Binder replacements against the PARCEL domain protein of Mycoplasma leachii

This site on the PARCEL domain protein of Mycoplasma leachii poses a mixed chemical problem. Its loops place oily side chains beside charged groups and polar backbone, so a binder has to suit several kinds of surface at once.

Target sequence: MAGLFAGAENFNQSLNSWNVSKVAQMSYMFHEAKKFNQHLDKWNVSSVIDMESMFLGAESFNGKIDNWNVQNVNRLGEMFLSAVKFSQNLSKWKIKENVFKNSSNIFDKTYGYKKEVSEAWERNK

Starting design, a 92-residue minibinder: EELLASYEKDGIRVEFSRRRRSSSSSSSGPYSFSFFDKDGSLLARKEFPSDWDGFFASLAASPEFLKRFLEHMVRRALKSGSSKEAVAAAFQ

The two are predicted to dock like this:
Amino acid sequence: MAGLFAGAENFNQSLNSWNVSKVAQMSYMFHEAKKFNQHLDKWNVSSVIDMESMFLGAESFNGKIDNWNVQNVNRLGEMFLSAVKFSQNLSKWKIKENVFKNSSNIFDKTYGYKKEVSEAWERNK
Amino acid sequence: EELLASYEKDGIRVEFSRRRRSSSSSSSGPYSFSFFDKDGSLLARKEFPSDWDGFFASLAASPEFLKRFLEHMVRRALKSGSSKEAVAAAFQ
Repeated sequence: MAGLFAGAENFNQSLNSWNVSKVAQMSYMFHEAKKFNQHLDKWNVSSVIDMESMFLGAESFNGKIDNWNVQNVNRLGEMFLSAVKFSQNLSKWKIKENVFKNSSNIFDKTYGYKKEVSEAWERNK
Repeated sequence: EELLASYEKDGIRVEFSRRRRSSSSSSSGPYSFSFFDKDGSLLARKEFPSDWDGFFASLAASPEFLKRFLEHMVRRALKSGSSKEAVAAAFQ
């Protein structure tokens, strides 16, 4: 089921200790989870293949996710669209070449976004 | 099958359940959510692949979190329009 917390606009409890190590599908998981702002740096996301719109409209989210292993992700479109406070430095993420080219609007309206992140992704393939 | 928790508001009820299964059997995990209308008719059922088993085991062990999660799921069903078709689409 895509979007487990989609529209959970008042939810802000930590999930950092929960086991997601086998999960493949995280599309829309926090879509419009407007108050959610928790670190997710303990999550093992190495099995995830789809993160499309995962934080679309998650306007408070700025949790630590820079250490995520996203090498198996095939879809990133709109992952942070309108995640207006998100500013984590994701330059160390290794993104498949075709995924970055085929994913649109990943950081649109994320006011902390810096283009150095996407430039690093193009270099670090 | 064991009912772990339920929540009802405004004519929609959600049940979170766990089935027993053989360790040699399926890729489906044991956890499911079922939605019912005010007359007890099934609106939707969602089962999860076993890759979510660890997550839903944590949910089952977290009663206060589980209560709020079920409240969220009923609210989402109510916002969809509460018909069988609307609820199924909201949780497909």

Structures and outcomes alike are computed: a prediction, not an assay, decides each result. Every replacement is made in the binder and compared with the current lead, initially the starting design. It is carried forward only where stated.

1. Which way does p.Asp51Phe shift affinity for the target? Result: Downward; predicted affinity drops. In binder helix 1, Asp51 rests against target Lys22 and Val23 and hydrogen-bonds to the backbone of Ala24. Phenylalanine touches all three and target Gln25 but cannot form that bond, suggesting that wider contact does not repay the loss.

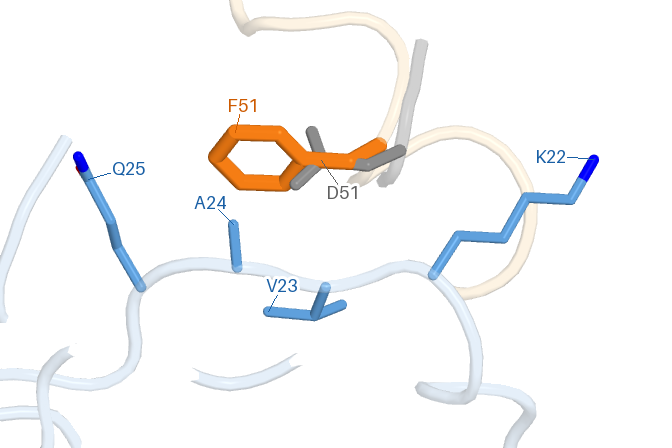
Close-up of p.Asp51Phe, with the old side chain gray, the new one orange, and target Lys22, Val23, Ala24 and Gln25 blue. Only one of the repeated predictions is pictured each time, with dashes for its possible hydrogen bonds; a bond that most other predictions lack is treated as absent in the text.

2. Is p.Phe65Arg favourable or unfavourable for binding? Result: Strongly unfavourable, as modelled. Phe65, in binder helix 2, nestles among target Phe5, Phe11, Gln13, Leu15 and Trp18. With arginine, no reliable complex emerges, plausibly because burying a charge in this largely nonpolar patch is costly.

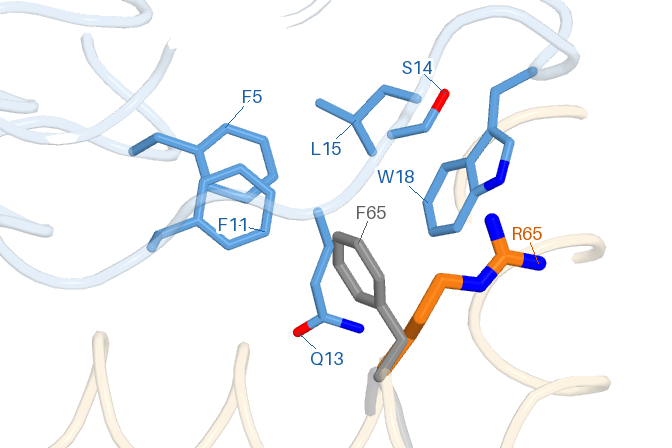
p.Phe65Arg overlaid on the earlier pose, near target Phe5, Phe11, Gln13, Leu15 and Trp18.

3. What is the binding consequence of p.Leu59Gln? Result: Greatly reduced predicted binding. Leu59, in binder helix 1, lies against target Trp18. The glutamine design cannot be placed with confidence; a polar amide probably covers the indole ring less well than leucine's hydrocarbon.

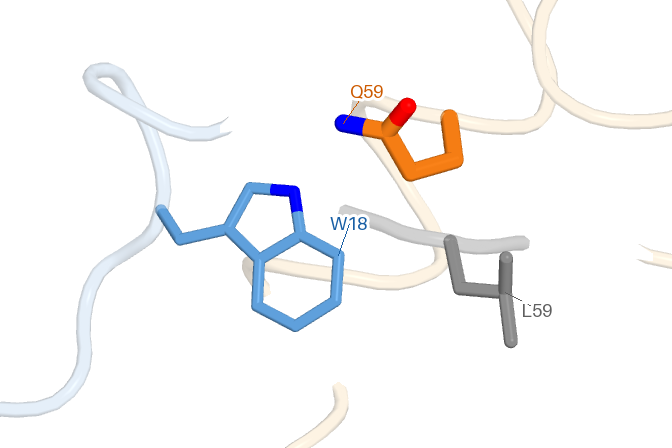
p.Leu59Gln beside target Trp18.

4. How would you characterise binding after p.Asp51Asn? Result: Impaired, in the prediction. Asparagine still touches target Lys22 and bonds to its backbone, but gives up Val23 and the Ala24 bond. Binder Phe55 also loses target Leu15. The neutral amide seems a poor substitute for the carboxylate despite their similar size.

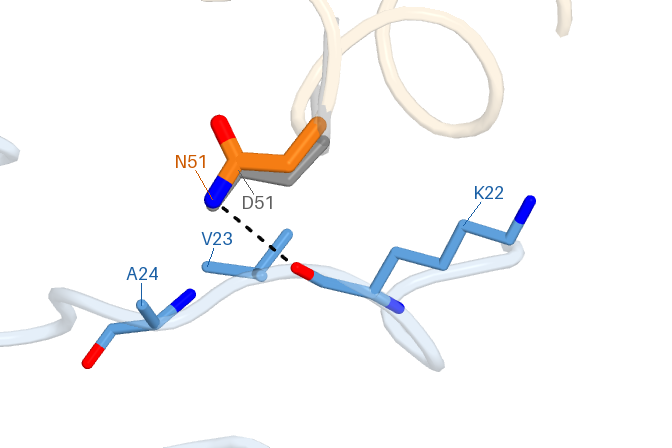
p.Asp51Asn with target Lys22, Val23 and Ala24.

5. In which direction does p.Phe56Trp move affinity? Result: Sharply downward, as computed. Either ring at this helix 1 position touches target Leu4. However, binder Phe48 loses target Leu4 and binder Phe55 loses target Leu15, while binder Arg68 gains packing against target Gln13. The larger indole may unsettle neighbouring rings.

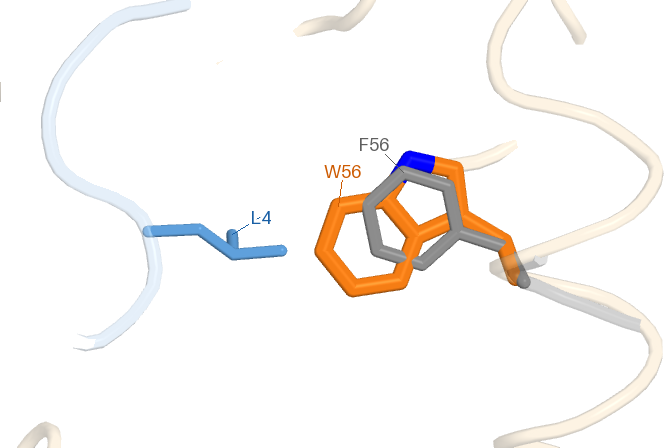
p.Phe56Trp beside target Leu4.

6. Does p.Phe48Asp favour or disfavour binding? Result: It is predicted to be highly unfavourable. From a binder loop, Phe48 covers target Met1 and Leu4. Aspartate leaves the binder's placement uncertain, probably because a short, charged side chain cannot shield these oily residues from water.

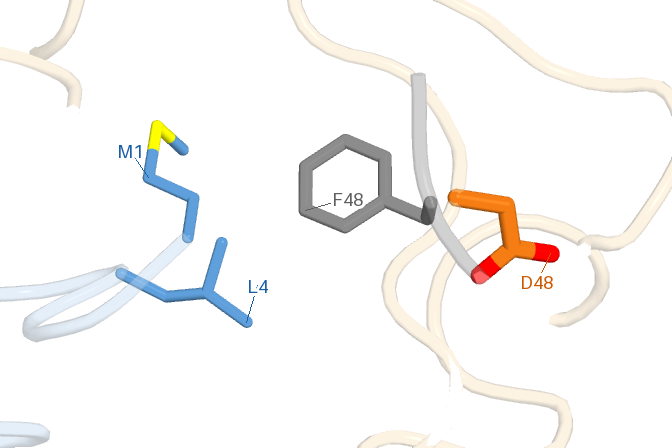
p.Phe48Asp overlaid on the earlier pose, with target Met1 and Leu4.

7. What does p.His72Leu mean for binding? Result: Reduced binding is expected. His72, in binder helix 2, touches target Phe5 and Ala8 and hydrogen-bonds to the Leu4 backbone. Leucine keeps the packing and adds target Phe11, but forfeits the bond. Binder Phe55 and Phe65 lose target Leu15 and Phe5, respectively, so the bond may help seat the binder.

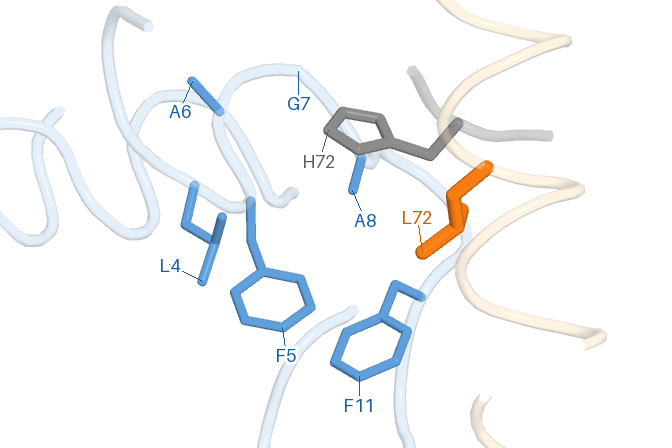
p.His72Leu with target Leu4, Phe5, Ala8 and Phe11.

8. What is the binding outcome of p.Arg68Gln? Result: Essentially unchanged predicted binding. At this helix 2 position, arginine and glutamine both hydrogen-bond to target Gln13, which suggests that the positive charge is dispensable here.

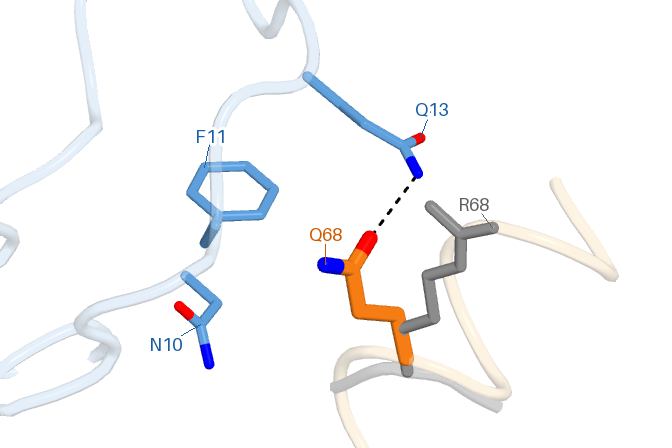
p.Arg68Gln with target Asn10, Phe11 and Gln13.

9. Which way does affinity go with p.Gly54Thr? Result: Steeply downward, in the model. Gly54, in binder helix 1, only grazes target Asn19. Threonine touches Asn19 and bonds to its backbone, and binder Arg68 gains packing against target Gln13. Yet binder Phe55 loses its backbone bond to target Asn19 and its Leu15 contact, and binder His72 loses its bond to target Leu4. The added side chain appears to disturb the wider fit.

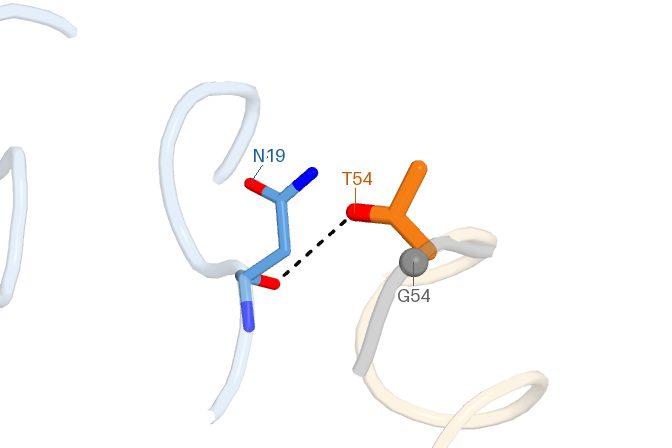
p.Gly54Thr beside target Asn19.

10. Is p.Phe55Arg favourable or unfavourable? Result: Very unfavourable for predicted binding. Phe55, in binder helix 1, contacts target Leu4, Phe5, Leu15, Trp18 and Met29, while its backbone bonds to that of Asn19. Arginine yields no dependable arrangement, presumably because its charged tip is ill suited to this hydrophobic cluster.

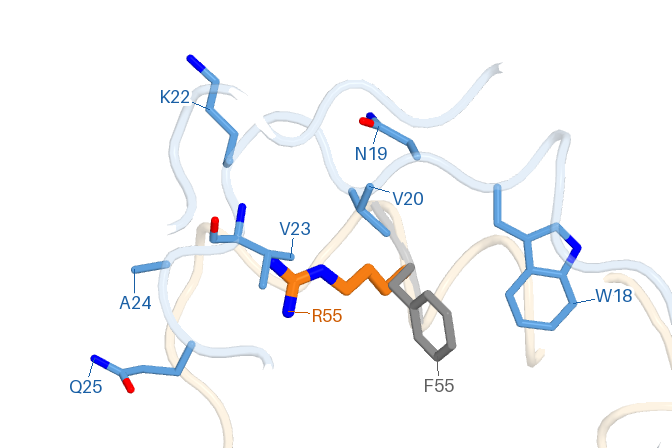
p.Phe55Arg overlaid on the earlier pose, near target Trp18, Asn19, Val20 and Val23.

11. How would you summarise the effect of p.Asp51Tyr? Result: Reduced binding, as modelled. Tyrosine lies against target Lys22, Val23 and Ala24 without aspartate's backbone bond, and binder Phe55 loses target Leu15. Phenylalanine, asparagine and tyrosine all remove both the Ala24 bond and a negative charge near Lys22, so either loss could matter.

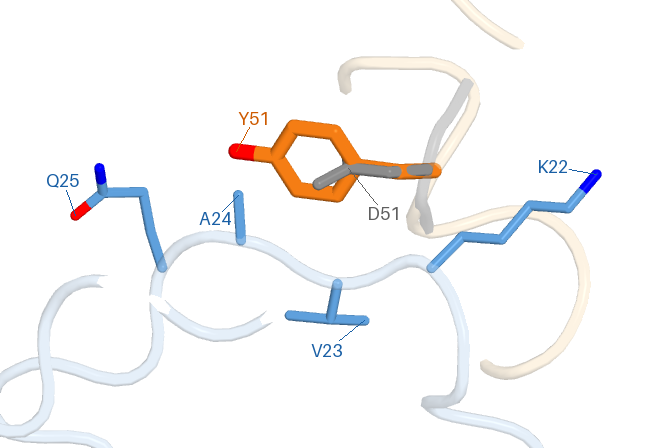
p.Asp51Tyr with target Lys22, Val23, Ala24 and Gln25.

12. How does binding fare with p.Gly54Leu? Result: It is predicted to be impaired. Leucine makes fuller contact with target Asn19 than glycine does, but binder Phe55 loses target Leu15 and binder His72 loses its bond to target Leu4. Space seems tight here, although size alone cannot explain why the smaller threonine fares worse; its branching close to the backbone may contribute.

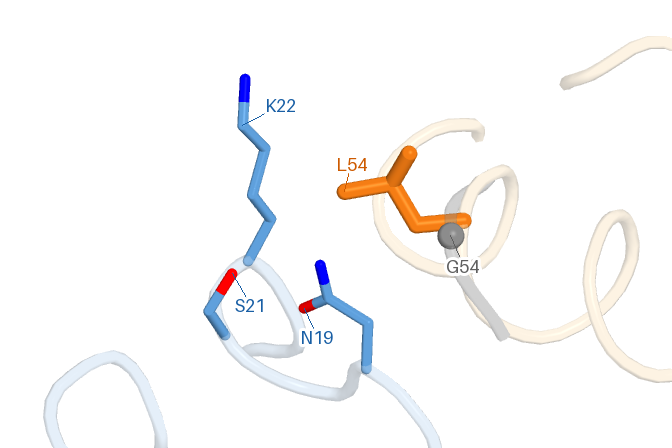
p.Gly54Leu with target Asn19, Ser21 and Lys22.

13. In which direction does p.Phe48Arg shift affinity? Result: Far downward, by prediction. The ring covering target Met1 and Leu4 is removed, and the complex is no longer confidently modelled. Since both charges fare badly, this loop position probably needs a nonpolar surface.

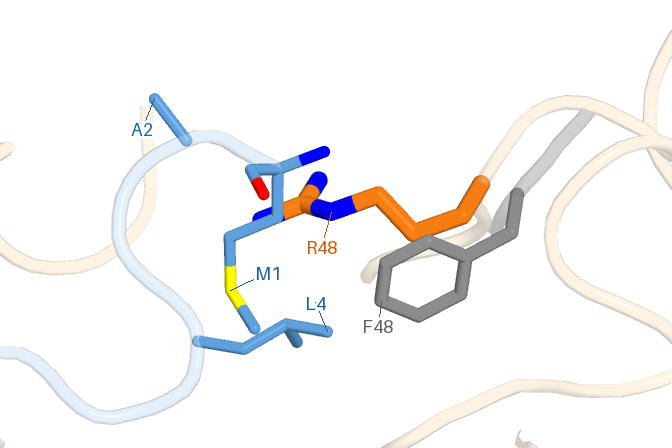
p.Phe48Arg overlaid on the earlier pose, with target Met1, Ala2 and Leu4.

14. Is p.Ser58Asp favourable or unfavourable for binding? Result: Favourable, as computed. Ser58, in binder helix 1, touches target Trp18. Aspartate keeps that contact and adds a hydrogen bond to the target's Asn19 backbone, with no contact lost elsewhere. A carboxylate is a good acceptor for a backbone NH, which likely explains the gain. This design becomes the current lead.

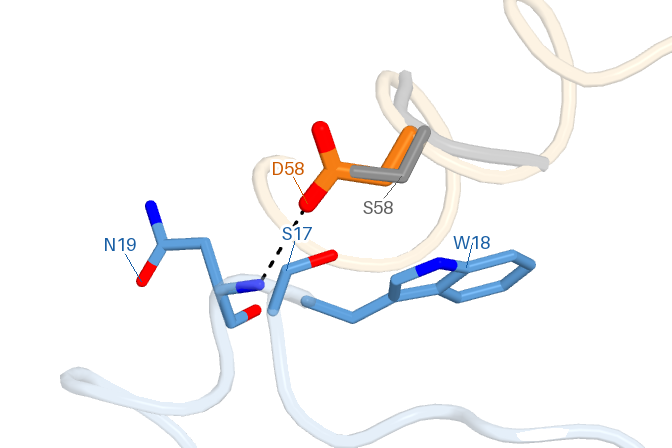
p.Ser58Asp with target Ser17, Trp18 and Asn19.

15. What is the binding consequence of p.Phe65Val? Result: Enhanced predicted binding. Valine retains target Phe11, Gln13 and Trp18 but gives up Phe5 and Leu15, and binder Phe55 also loses target Leu15. Meanwhile, binder Arg68 settles against target Phe11 and Gln13. Unlike arginine, valine keeps position 65 nonpolar, and its smaller size may let helix 2 sit better. This design, carrying Asp58 and Val65, becomes the current lead.

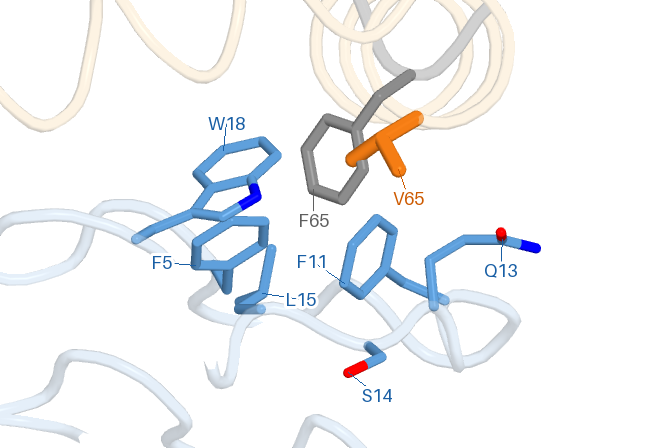
p.Phe65Val with target Phe5, Phe11, Gln13, Leu15 and Trp18.

16. How would you characterise binding after p.Phe33Leu? Result: About unchanged, in the model. Neither residue at this position in binder strand 3 contacts the target consistently. Binder Pro49 and Trp52 gain target Met1 while binder Phe48 loses target Leu4, changes that may offset each other.

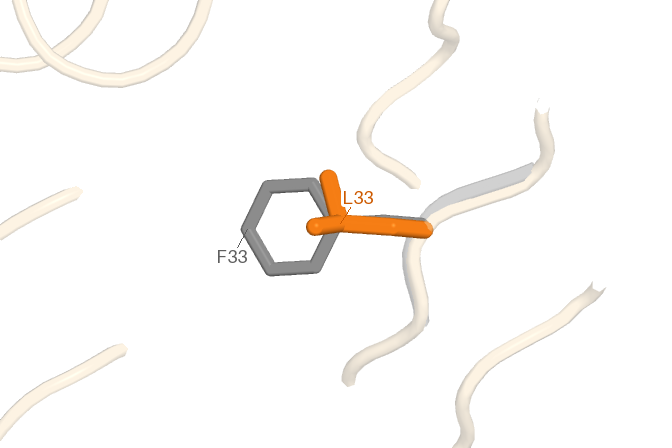
p.Phe33Leu, with no target residue near enough to draw.

17. Which way does p.Gln92Val shift affinity? Result: Sharply downward, as predicted. Gln92, at the binder's C terminus, only brushes target Met1, yet the valine design has no reliable placement. The contacts do not explain so large an effect.

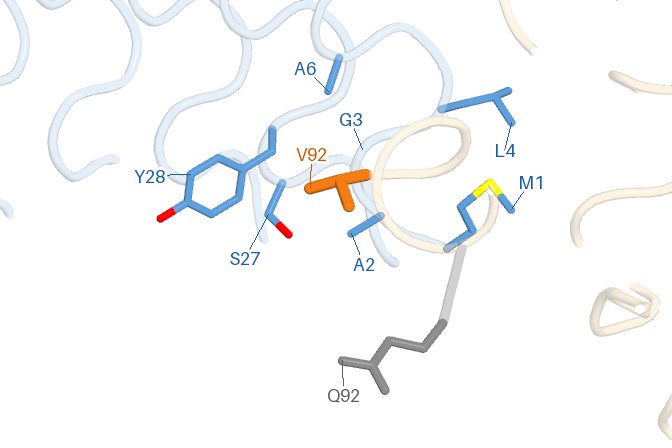
p.Gln92Val overlaid on the earlier pose, near target Met1, Leu4, Ser27 and Tyr28.

The best design carries p.Ser58Asp and p.Phe65Val. Its interface is confidently modelled, and it is predicted to bind far better than the starting design.

Final sequence: EELLASYEKDGIRVEFSRRRRSSSSSSSGPYSFSFFDKDGSLLARKEFPSDWDGFFADLAASPEVLKRFLEHMVRRALKSGSSKEAVAAAFQ

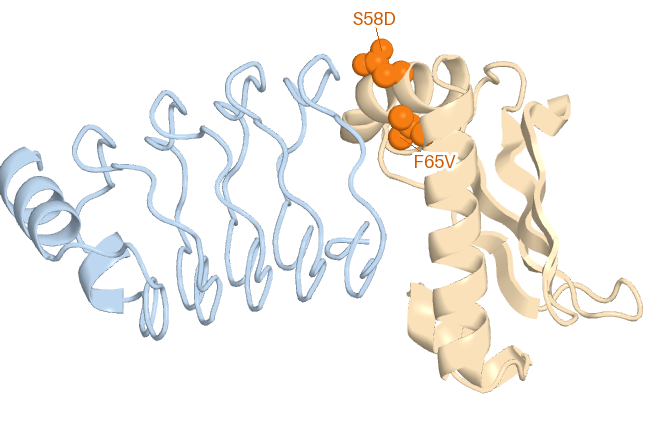
The final complex, with the target pale blue, the binder pale orange, and the side chains from p.Ser58Asp and p.Phe65Val as orange spheres.

The predictions favour a nonpolar centre. Binder Phe48 covers target Met1 and Leu4, binder Phe55 meets target Leu4, Phe5, Trp18, Val20 and Met29, and binder Leu59 lies against target Trp18. Binder Trp52 and Phe69 add aromatic contacts, though neither is tested. Fit seems to count for more than bulk, since phenylalanine is preferred to tryptophan at position 56, and valine to phenylalanine at 65.

Around that centre, they favour hydrogen bonds to the target's backbone: binder Asp51 to target Ala24, Asp58 to Asn19, and His72 to Leu4. Binder Arg76 bonds to the backbone of target Gly3, and binder Arg75 and Lys79 form salt bridges with target Glu9, although these positions are also untested. Binder position 68 tolerates glutamine, at least in the starting design.

The predictions argue for keeping binder Gly54 and Gln92, and for avoiding charges at 48, 55 and 65, a polar amide at 59, and any extra packing that costs a hydrogen bond to the target's backbone.